# Antibody Fv interface with a TipAS antibiotic-recognition domain

The target is a TipAS antibiotic-recognition domain-containing protein from Gammaproteobacteria, and the sequence used may be one domain of it. The site is a mostly helical surface toward the C-terminus, together with a loop near the N-terminus.

Target sequence: MNDHSSFYFQSYEQWRHAITVRCNITLTSEYARTRIAALNDASDTHTKEFAAKYGEAYLNQVIDWFSRAEQEA

Starting Fv: VH: QVQLQHSGGGLEQPGGSLRISCAASGFTISEYPMSWVRQAPGKGLQWVSTISGYAGITHYADSVRGRFTVSRDTSKNMVYLQMNSLRVEDTALYYCVKGFFPDQFWGQGTLVTVSS VL: DIQMTQSPATLSVSPGETVTLSCRASQSVRDSVAWYRHKAGQAPMILVSGASSRASGAPARFSGSGYGTEFTLTITSLQSEDFAVYYCLQYYTYPLTFGQGTKVEVK

The two are predicted to dock like this:
């Protein structure tokens, strides 16, 4: 196994499963909206760390997955 | 079955404008990132622009930022690239690409020629 | 911007050979690298993403490796359709950037 690549989600379904089932989080529209706001906040410490670790392009993908979750909730 | 149908290519003068289009079928464009990638004659591939799926966030290569605009019409399932202030170096075969990674589907491209 | 530099520029080989193509990033892109095969007259075909994950539909003879700044694509037992130009791409950060390409041609 390649330890460096094992933690990127490959699809919305995989990501949603991890959030809702493995982390036991309910993806309400309010929760999704809150996460989108934080991920778009350049001064947010967790967002900075996420972007540094996974890259800007993956950060945008995660924002898009939360945006889908918000719209479908 | 996924299909990407290109239109709108052609010949323009430097300084002119052109809009190229990509009609999608077999999937909903707002569910996927959509990108434009181009290849100038005798050159390699160059990423041009991406519009994200649900959020609609846009990104551009440095050489086109401020001149090109990627957009979509989700009701028509269409992706557009509006190209303004065209330069000779914009001459290329332009590909429309569905998806980010790991999976992608590429259209066959449309040719844009910019010459005086 | 992150520059991707491919080597060699051209590789002359015979069918059935195994080849390794290289791609170097100007700064770390972790494993956010994809590889493409591009034959003239056709759309590019994605072969690998995530540095080492073979794309759906890509032949098993293609394998990728690397992390950080150094990446390779290995093609075992070259087939006639493999004589083409190969590109690496980083998608770690915008703007997304391709390498300049490696042409694999018949000896």

Every structure and binding effect here is computed, not measured. Numbering runs sequentially along each chain and follows no antibody scheme. Each step is compared with the baseline, the best design so far.

## CDR-H2 and its neighbouring loops

Step 1, heavy-chain p.Ser52Arg, gives a large predicted loss. The serine hydrogen-bonds to target Asp64, whereas the arginine variant cannot be placed reliably on the target. An opposite charge near Asp64 is evidently not enough in this background.

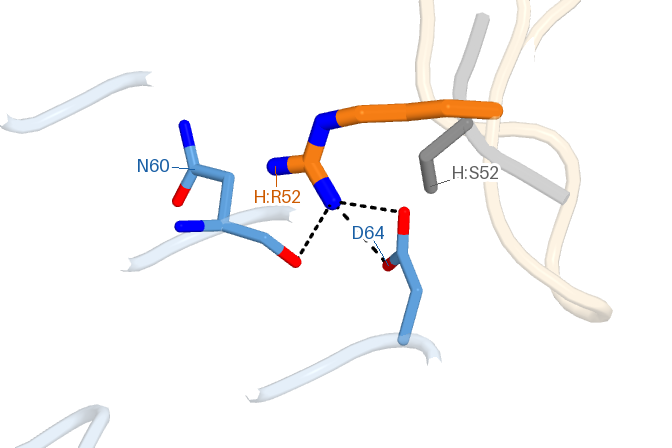
Heavy-chain p.Ser52Arg beside target Asn60 and Asp64, with the old side chain in gray, the new one in orange and target residues in blue. Here and below, any dashes link polar atoms that lie close in one sampled model; the text counts only contacts that most of the models share.

Step 2 combines heavy-chain p.Ala55His and p.Pro102Ile with light-chain p.Tyr94Leu, and predicted binding is reduced. In the baseline, the alanine lies against target Asp64, the proline against target Gln10, and the tyrosine over target Glu56 and Ala57. The variant's binding mode is uncertain, and no single substitution can be blamed.

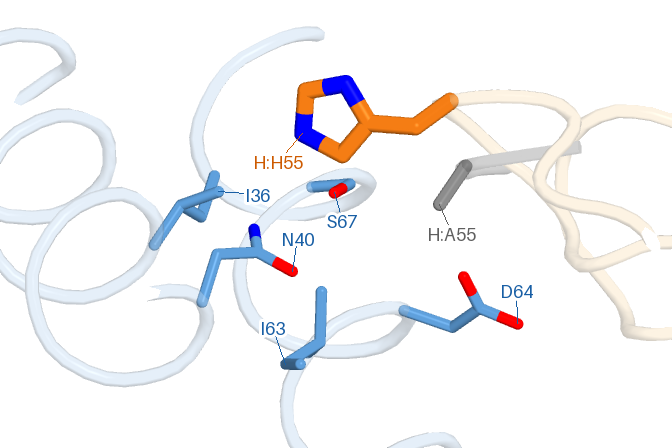
Heavy-chain p.Ala55His among target Ile36, Asn40, Ile63, Asp64 and Ser67.

In step 3, heavy-chain p.Tyr54Gly and p.Pro102Tyr with light-chain p.Ser32Arg make a far poorer predicted binder. Glycine removes a ring that rests on target Ser67 and Arg68, while the other substitutions add bulk near target Gln10 and Tyr8. Lost packing or crowding could be responsible, but the modelled complex is too uncertain to tell.

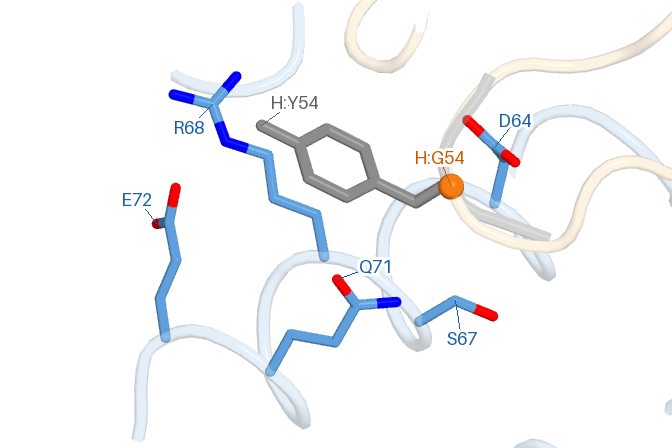
Heavy-chain p.Tyr54Gly overlaid on the baseline pose, near target Asp64, Ser67, Arg68 and Gln71.

## Around CDR-H3 and CDR-L3

Step 4 tests heavy-chain p.Pro102Gly, and predicted binding is essentially unchanged. The position loses its contact with target Gln10, but heavy-chain Phe101 now meets target Ala57 and Tyr58, and heavy-chain Tyr54 reaches target Gln71. These changes may cancel out. The baseline keeps its proline.

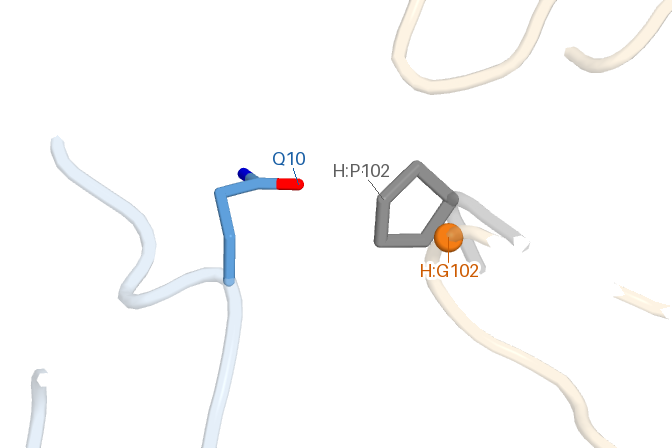
Heavy-chain p.Pro102Gly next to target Gln10.

With light-chain p.Tyr94Arg in step 5, predicted binding is sharply reduced. The tyrosine covers target Glu56 and Ala57, and its backbone hydrogen-bonds to that glutamate. No dependable arrangement emerges for the arginine variant, which suggests that the ring's packing matters more here than a complementary charge.

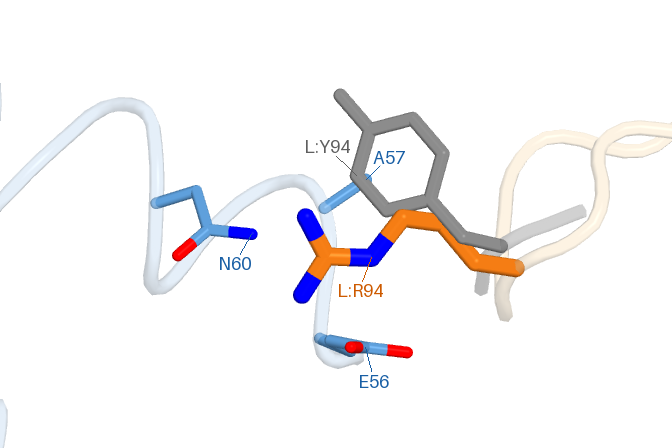
Light-chain p.Tyr94Arg overlaid on the baseline pose, with target Glu56, Ala57 and Asn60.

Step 6 brings together heavy-chain p.Tyr54Gln and p.Ala55Leu and light-chain p.Tyr92Thr, for a large predicted loss. It enlarges the residue beside target Asp64 and removes aromatic side chains from both chains, one at target Ser67 and Arg68, the other at target Tyr54 and Gly55. The new contacts are unresolved, so the substitutions' effects remain unclear.

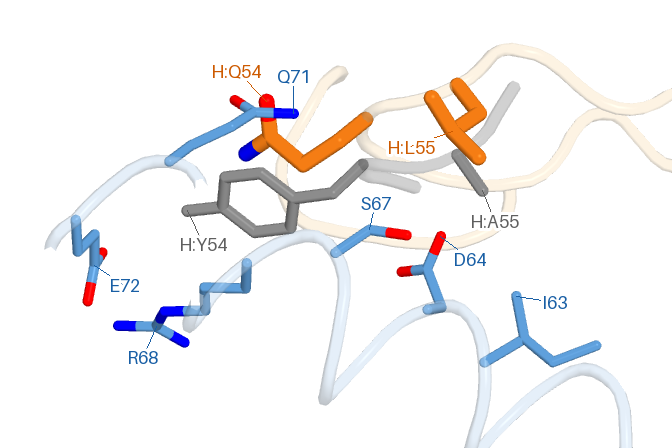
Heavy-chain p.Tyr54Gln and p.Ala55Leu overlaid on the baseline pose, along target Ile63, Asp64, Ser67 and Arg68.

Step 7, light-chain p.Tyr91Trp, yields a predicted gain. The tyrosine only grazes target Ala57, whereas tryptophan packs against target Tyr8, probably because its larger ring system spans a gap to the N-terminal loop. Across the interface, heavy-chain Glu31, Tyr54 and Phe100 gain packing with target Arg68, Gln71 and Tyr58, respectively. This variant becomes the baseline.

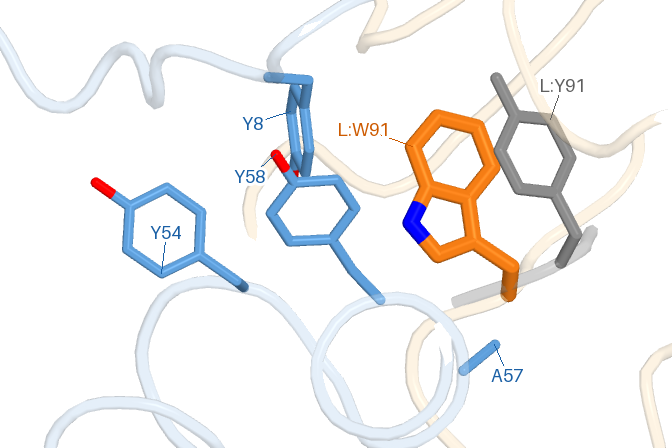
Light-chain p.Tyr91Trp among target Tyr8, Tyr54, Ala57 and Tyr58.

## The heavy-chain loops and CDR-L1

Step 8 introduces heavy-chain p.Pro33Ser and p.Pro102Ala with light-chain p.Asp31Ser, and the result is a much poorer predicted binder. The aspartate hydrogen-bonds to target Ser6 and Tyr8, and a shorter serine may not reach them. Removing the prolines could also loosen their loops, but there is no trustworthy complex in which to check either idea.

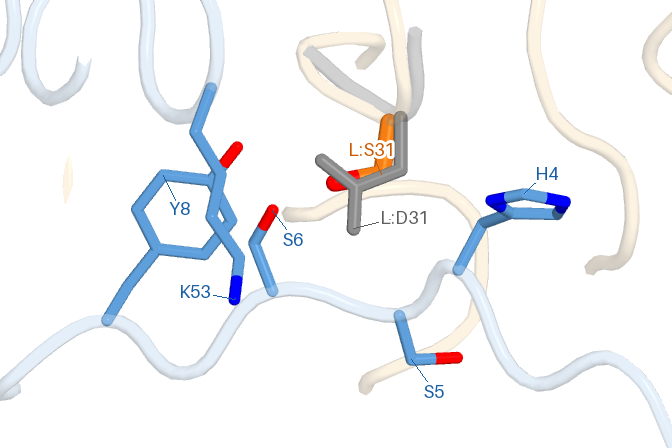
Light-chain p.Asp31Ser overlaid on the baseline pose, near target His4, Ser6, Tyr8 and Lys53.

Step 9 combines heavy-chain p.Ser52Arg, p.Phe101Leu and p.Pro102Gly, and predicted binding is greatly improved. In place of the serine's hydrogen bond, heavy-chain Arg52 forms a salt bridge with target Asp64 and hydrogen-bonds to target Asn60. Where phenylalanine only brushes target Phe9 and Gln10, leucine settles against target Tyr8 and Tyr58. Glycine exchanges the proline's packing for a backbone hydrogen bond to target Gln10. Meanwhile, heavy-chain Tyr54 and Ala55 lose their backbone bonds to target Asp64.

On the starting design, the arginine alone is a large predicted loss and the glycine alone is neutral. A more flexible CDR-H3 may let the leucine seat and make room for the arginine, but leucine is not tested alone, and light-chain Trp91 is now present too. All three substitutions enter the baseline.

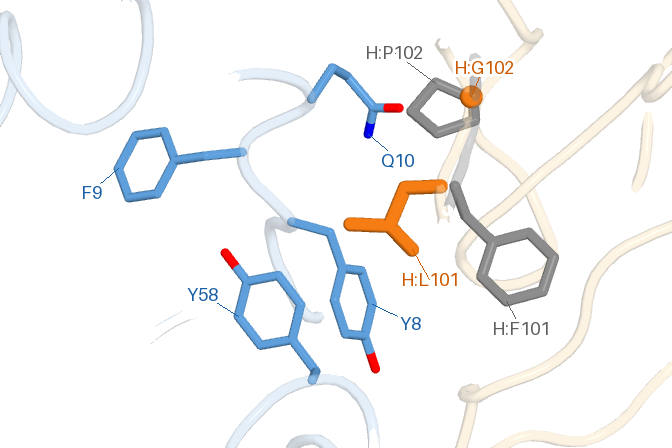
Heavy-chain p.Phe101Leu and p.Pro102Gly with target Tyr8, Phe9, Gln10 and Tyr58.

Heavy-chain p.Thr28Asp, in step 10, causes a large predicted loss. Neither residue makes a lasting contact with the target, so the contacts do not explain this result.

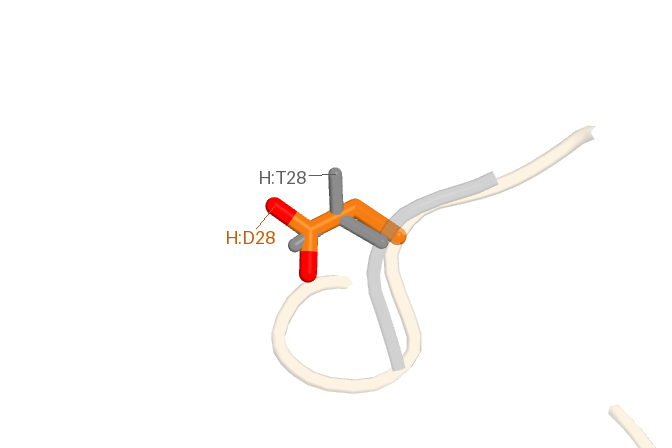
Heavy-chain p.Thr28Asp, with no target residue near enough to draw.

In step 11, heavy-chain p.Phe100Tyr makes a far poorer predicted binder. Phenylalanine lies against target Ala57 and Tyr58, whereas tyrosine keeps only the alanine contact. The added hydroxyl may shift the ring or be costly to bury.

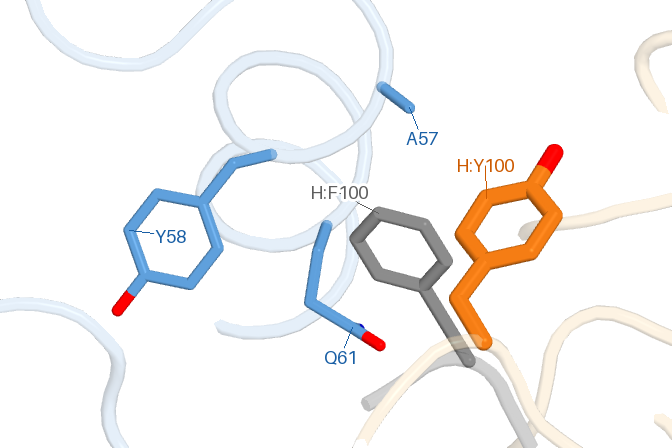
Heavy-chain p.Phe100Tyr beside target Ala57, Tyr58 and Gln61.

Step 12 joins heavy-chain p.Glu31Ala and p.Tyr54Leu to light-chain p.Ser32Tyr, and predicted binding is strongly reduced. Alanine cannot keep the glutamate's salt bridge with target Arg68, and leucine replaces the ring on target Arg68 and Gln71. The small serine hydrogen-bonds to target Tyr8 and the backbone of target Tyr54, where tyrosine may not fit. All are possible causes, as the variant has no well-defined placement.

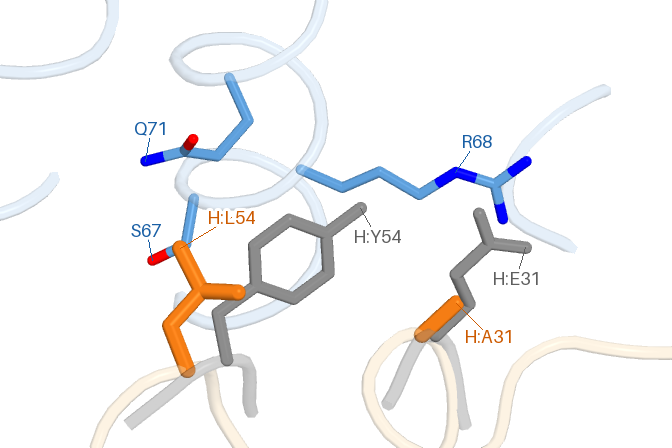
Heavy-chain p.Tyr54Leu and p.Glu31Ala overlaid on the baseline pose, with target Ser67, Arg68 and Gln71.

Heavy-chain p.Glu31Leu and p.Phe100Tyr with light-chain p.Asp31Arg give a predicted loss in step 13. Leucine still touches target Arg68 but cannot form the salt bridge. Arginine rests on target Tyr8 without the aspartate's hydrogen bonds to that loop. Tyrosine again loses target Tyr58, though it now hydrogen-bonds to the backbone of target Ala57. That bond, or new packing such as heavy-chain Leu101 on target Trp65, may explain why the loss is smaller than in step 11.

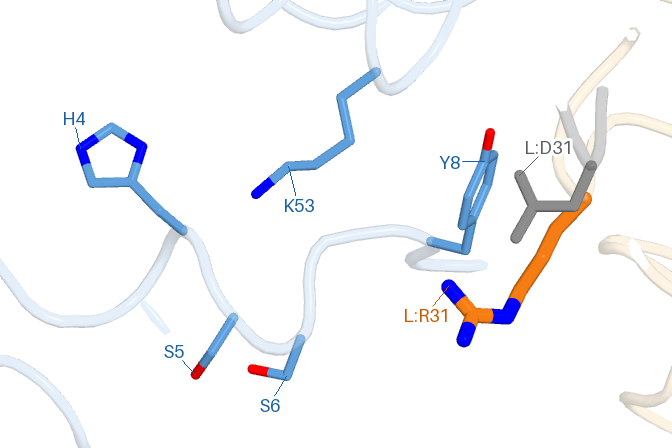
Light-chain p.Asp31Arg near target His4, Ser6, Tyr8 and Lys53.

## The light-chain face and adjoining loops

Step 14 makes heavy-chain p.Gly102Asn with light-chain p.Ser32Gly and p.Leu96Arg, and the predicted loss is large. The set restricts the backbone beside target Gln10, removes the serine hydroxyl near target Tyr8, and puts a charge where leucine lightly touches target Ala57. The variant's position is too uncertain to show which matters.

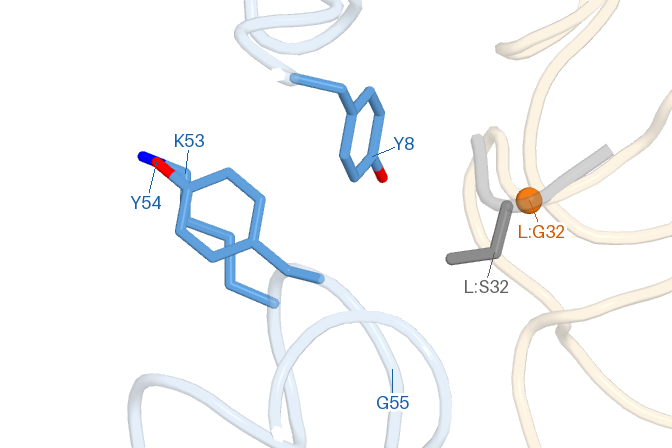
Light-chain p.Ser32Gly with target Tyr8, Lys53, Tyr54 and Gly55.

After heavy-chain p.Tyr54Met and light-chain p.Tyr92Ser and p.Tyr94Asp in step 15, predicted binding is much reduced. All three tyrosines pack against the target, the light-chain pair along target Ala52 to Ala57. No reliable complex results, but lost aromatic surface and an aspartate close to target Glu56 are plausible costs.

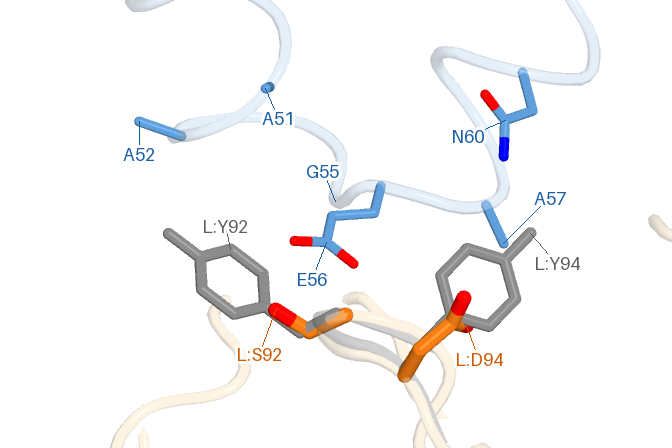
Light-chain p.Tyr92Ser and p.Tyr94Asp overlaid on the baseline pose, along target Ala52, Gly55, Glu56, Ala57 and Asn60.

Step 16, heavy-chain p.Pro33Gln with light-chain p.Arg30Glu and p.Trp91Ile, produces a far poorer predicted binder. Glutamate loses the arginine's hydrogen bond to the backbone of target Ala52 and its packing with target Lys53. Isoleucine only skims target Tyr8 and Ala57, and lacks the tryptophan's bond to the backbone of target Tyr54. Glutamine, like proline, makes only glancing contact, and heavy-chain Gly53 loses its bond to target Asp64. The loss may be shared among these changes.

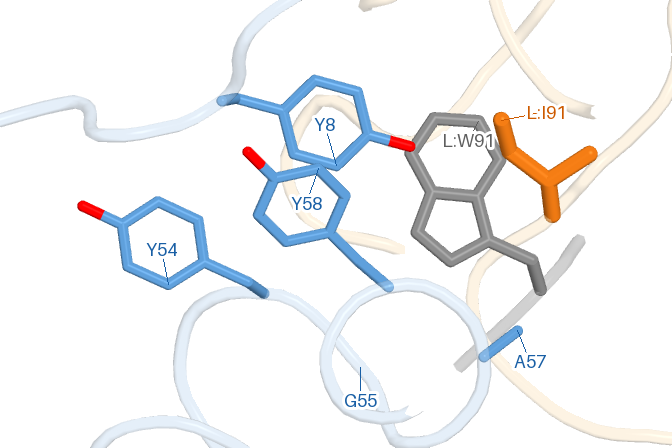
Light-chain p.Trp91Ile among target Tyr8, Tyr54, Ala57 and Tyr58.

## The whole interface

The best design comes from step 9 and carries light-chain p.Tyr91Trp with heavy-chain p.Ser52Arg, p.Phe101Leu and p.Pro102Gly. It is a far better predicted binder than the starting Fv, and its interface is modelled with confidence.

Final Fv: VH: QVQLQHSGGGLEQPGGSLRISCAASGFTISEYPMSWVRQAPGKGLQWVSTIRGYAGITHYADSVRGRFTVSRDTSKNMVYLQMNSLRVEDTALYYCVKGFLGDQFWGQGTLVTVSS VL: DIQMTQSPATLSVSPGETVTLSCRASQSVRDSVAWYRHKAGQAPMILVSGASSRASGAPARFSGSGYGTEFTLTITSLQSEDFAVYYCLQWYTYPLTFGQGTKVEVK

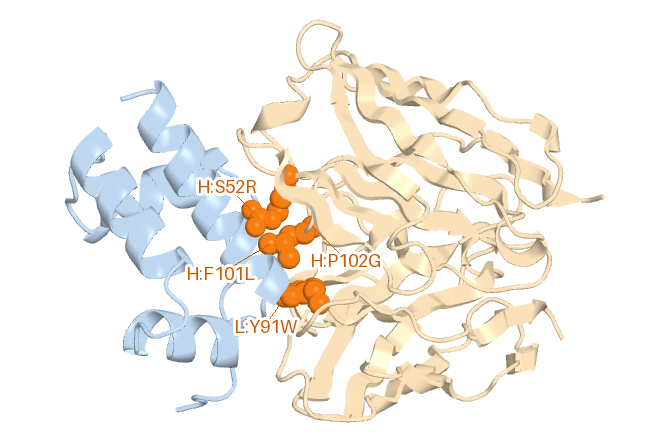
The final complex, with the target in pale blue, the binder in pale orange and side chains that differ from the start as orange spheres.

The predictions favor hydrophobic packing over target Tyr8, Ala57 and Tyr58, supplied by light-chain Trp91 and heavy-chain Phe100 and Leu101. Around this patch, they favor short hydrogen-bonding side chains at light-chain Asp31 and Ser32, a long donor at light-chain Arg30, and aromatic rings at light-chain Tyr92 and Tyr94 and heavy-chain Tyr54. Along the helix, heavy-chain Glu31 and Arg52 pair with target Arg68 and Asp64, although the arginine is favored only in the design that also has heavy-chain Leu101 and Gly102 and light-chain Trp91.

Single substitutions argue against tyrosine at heavy-chain 100, aspartate at heavy-chain 28 and arginine at light-chain 94. The predictions also disfavor stripping the other contact rings or the CDR-L1 hydrogen bonds, though that evidence comes from combined substitutions and is less certain for any one position.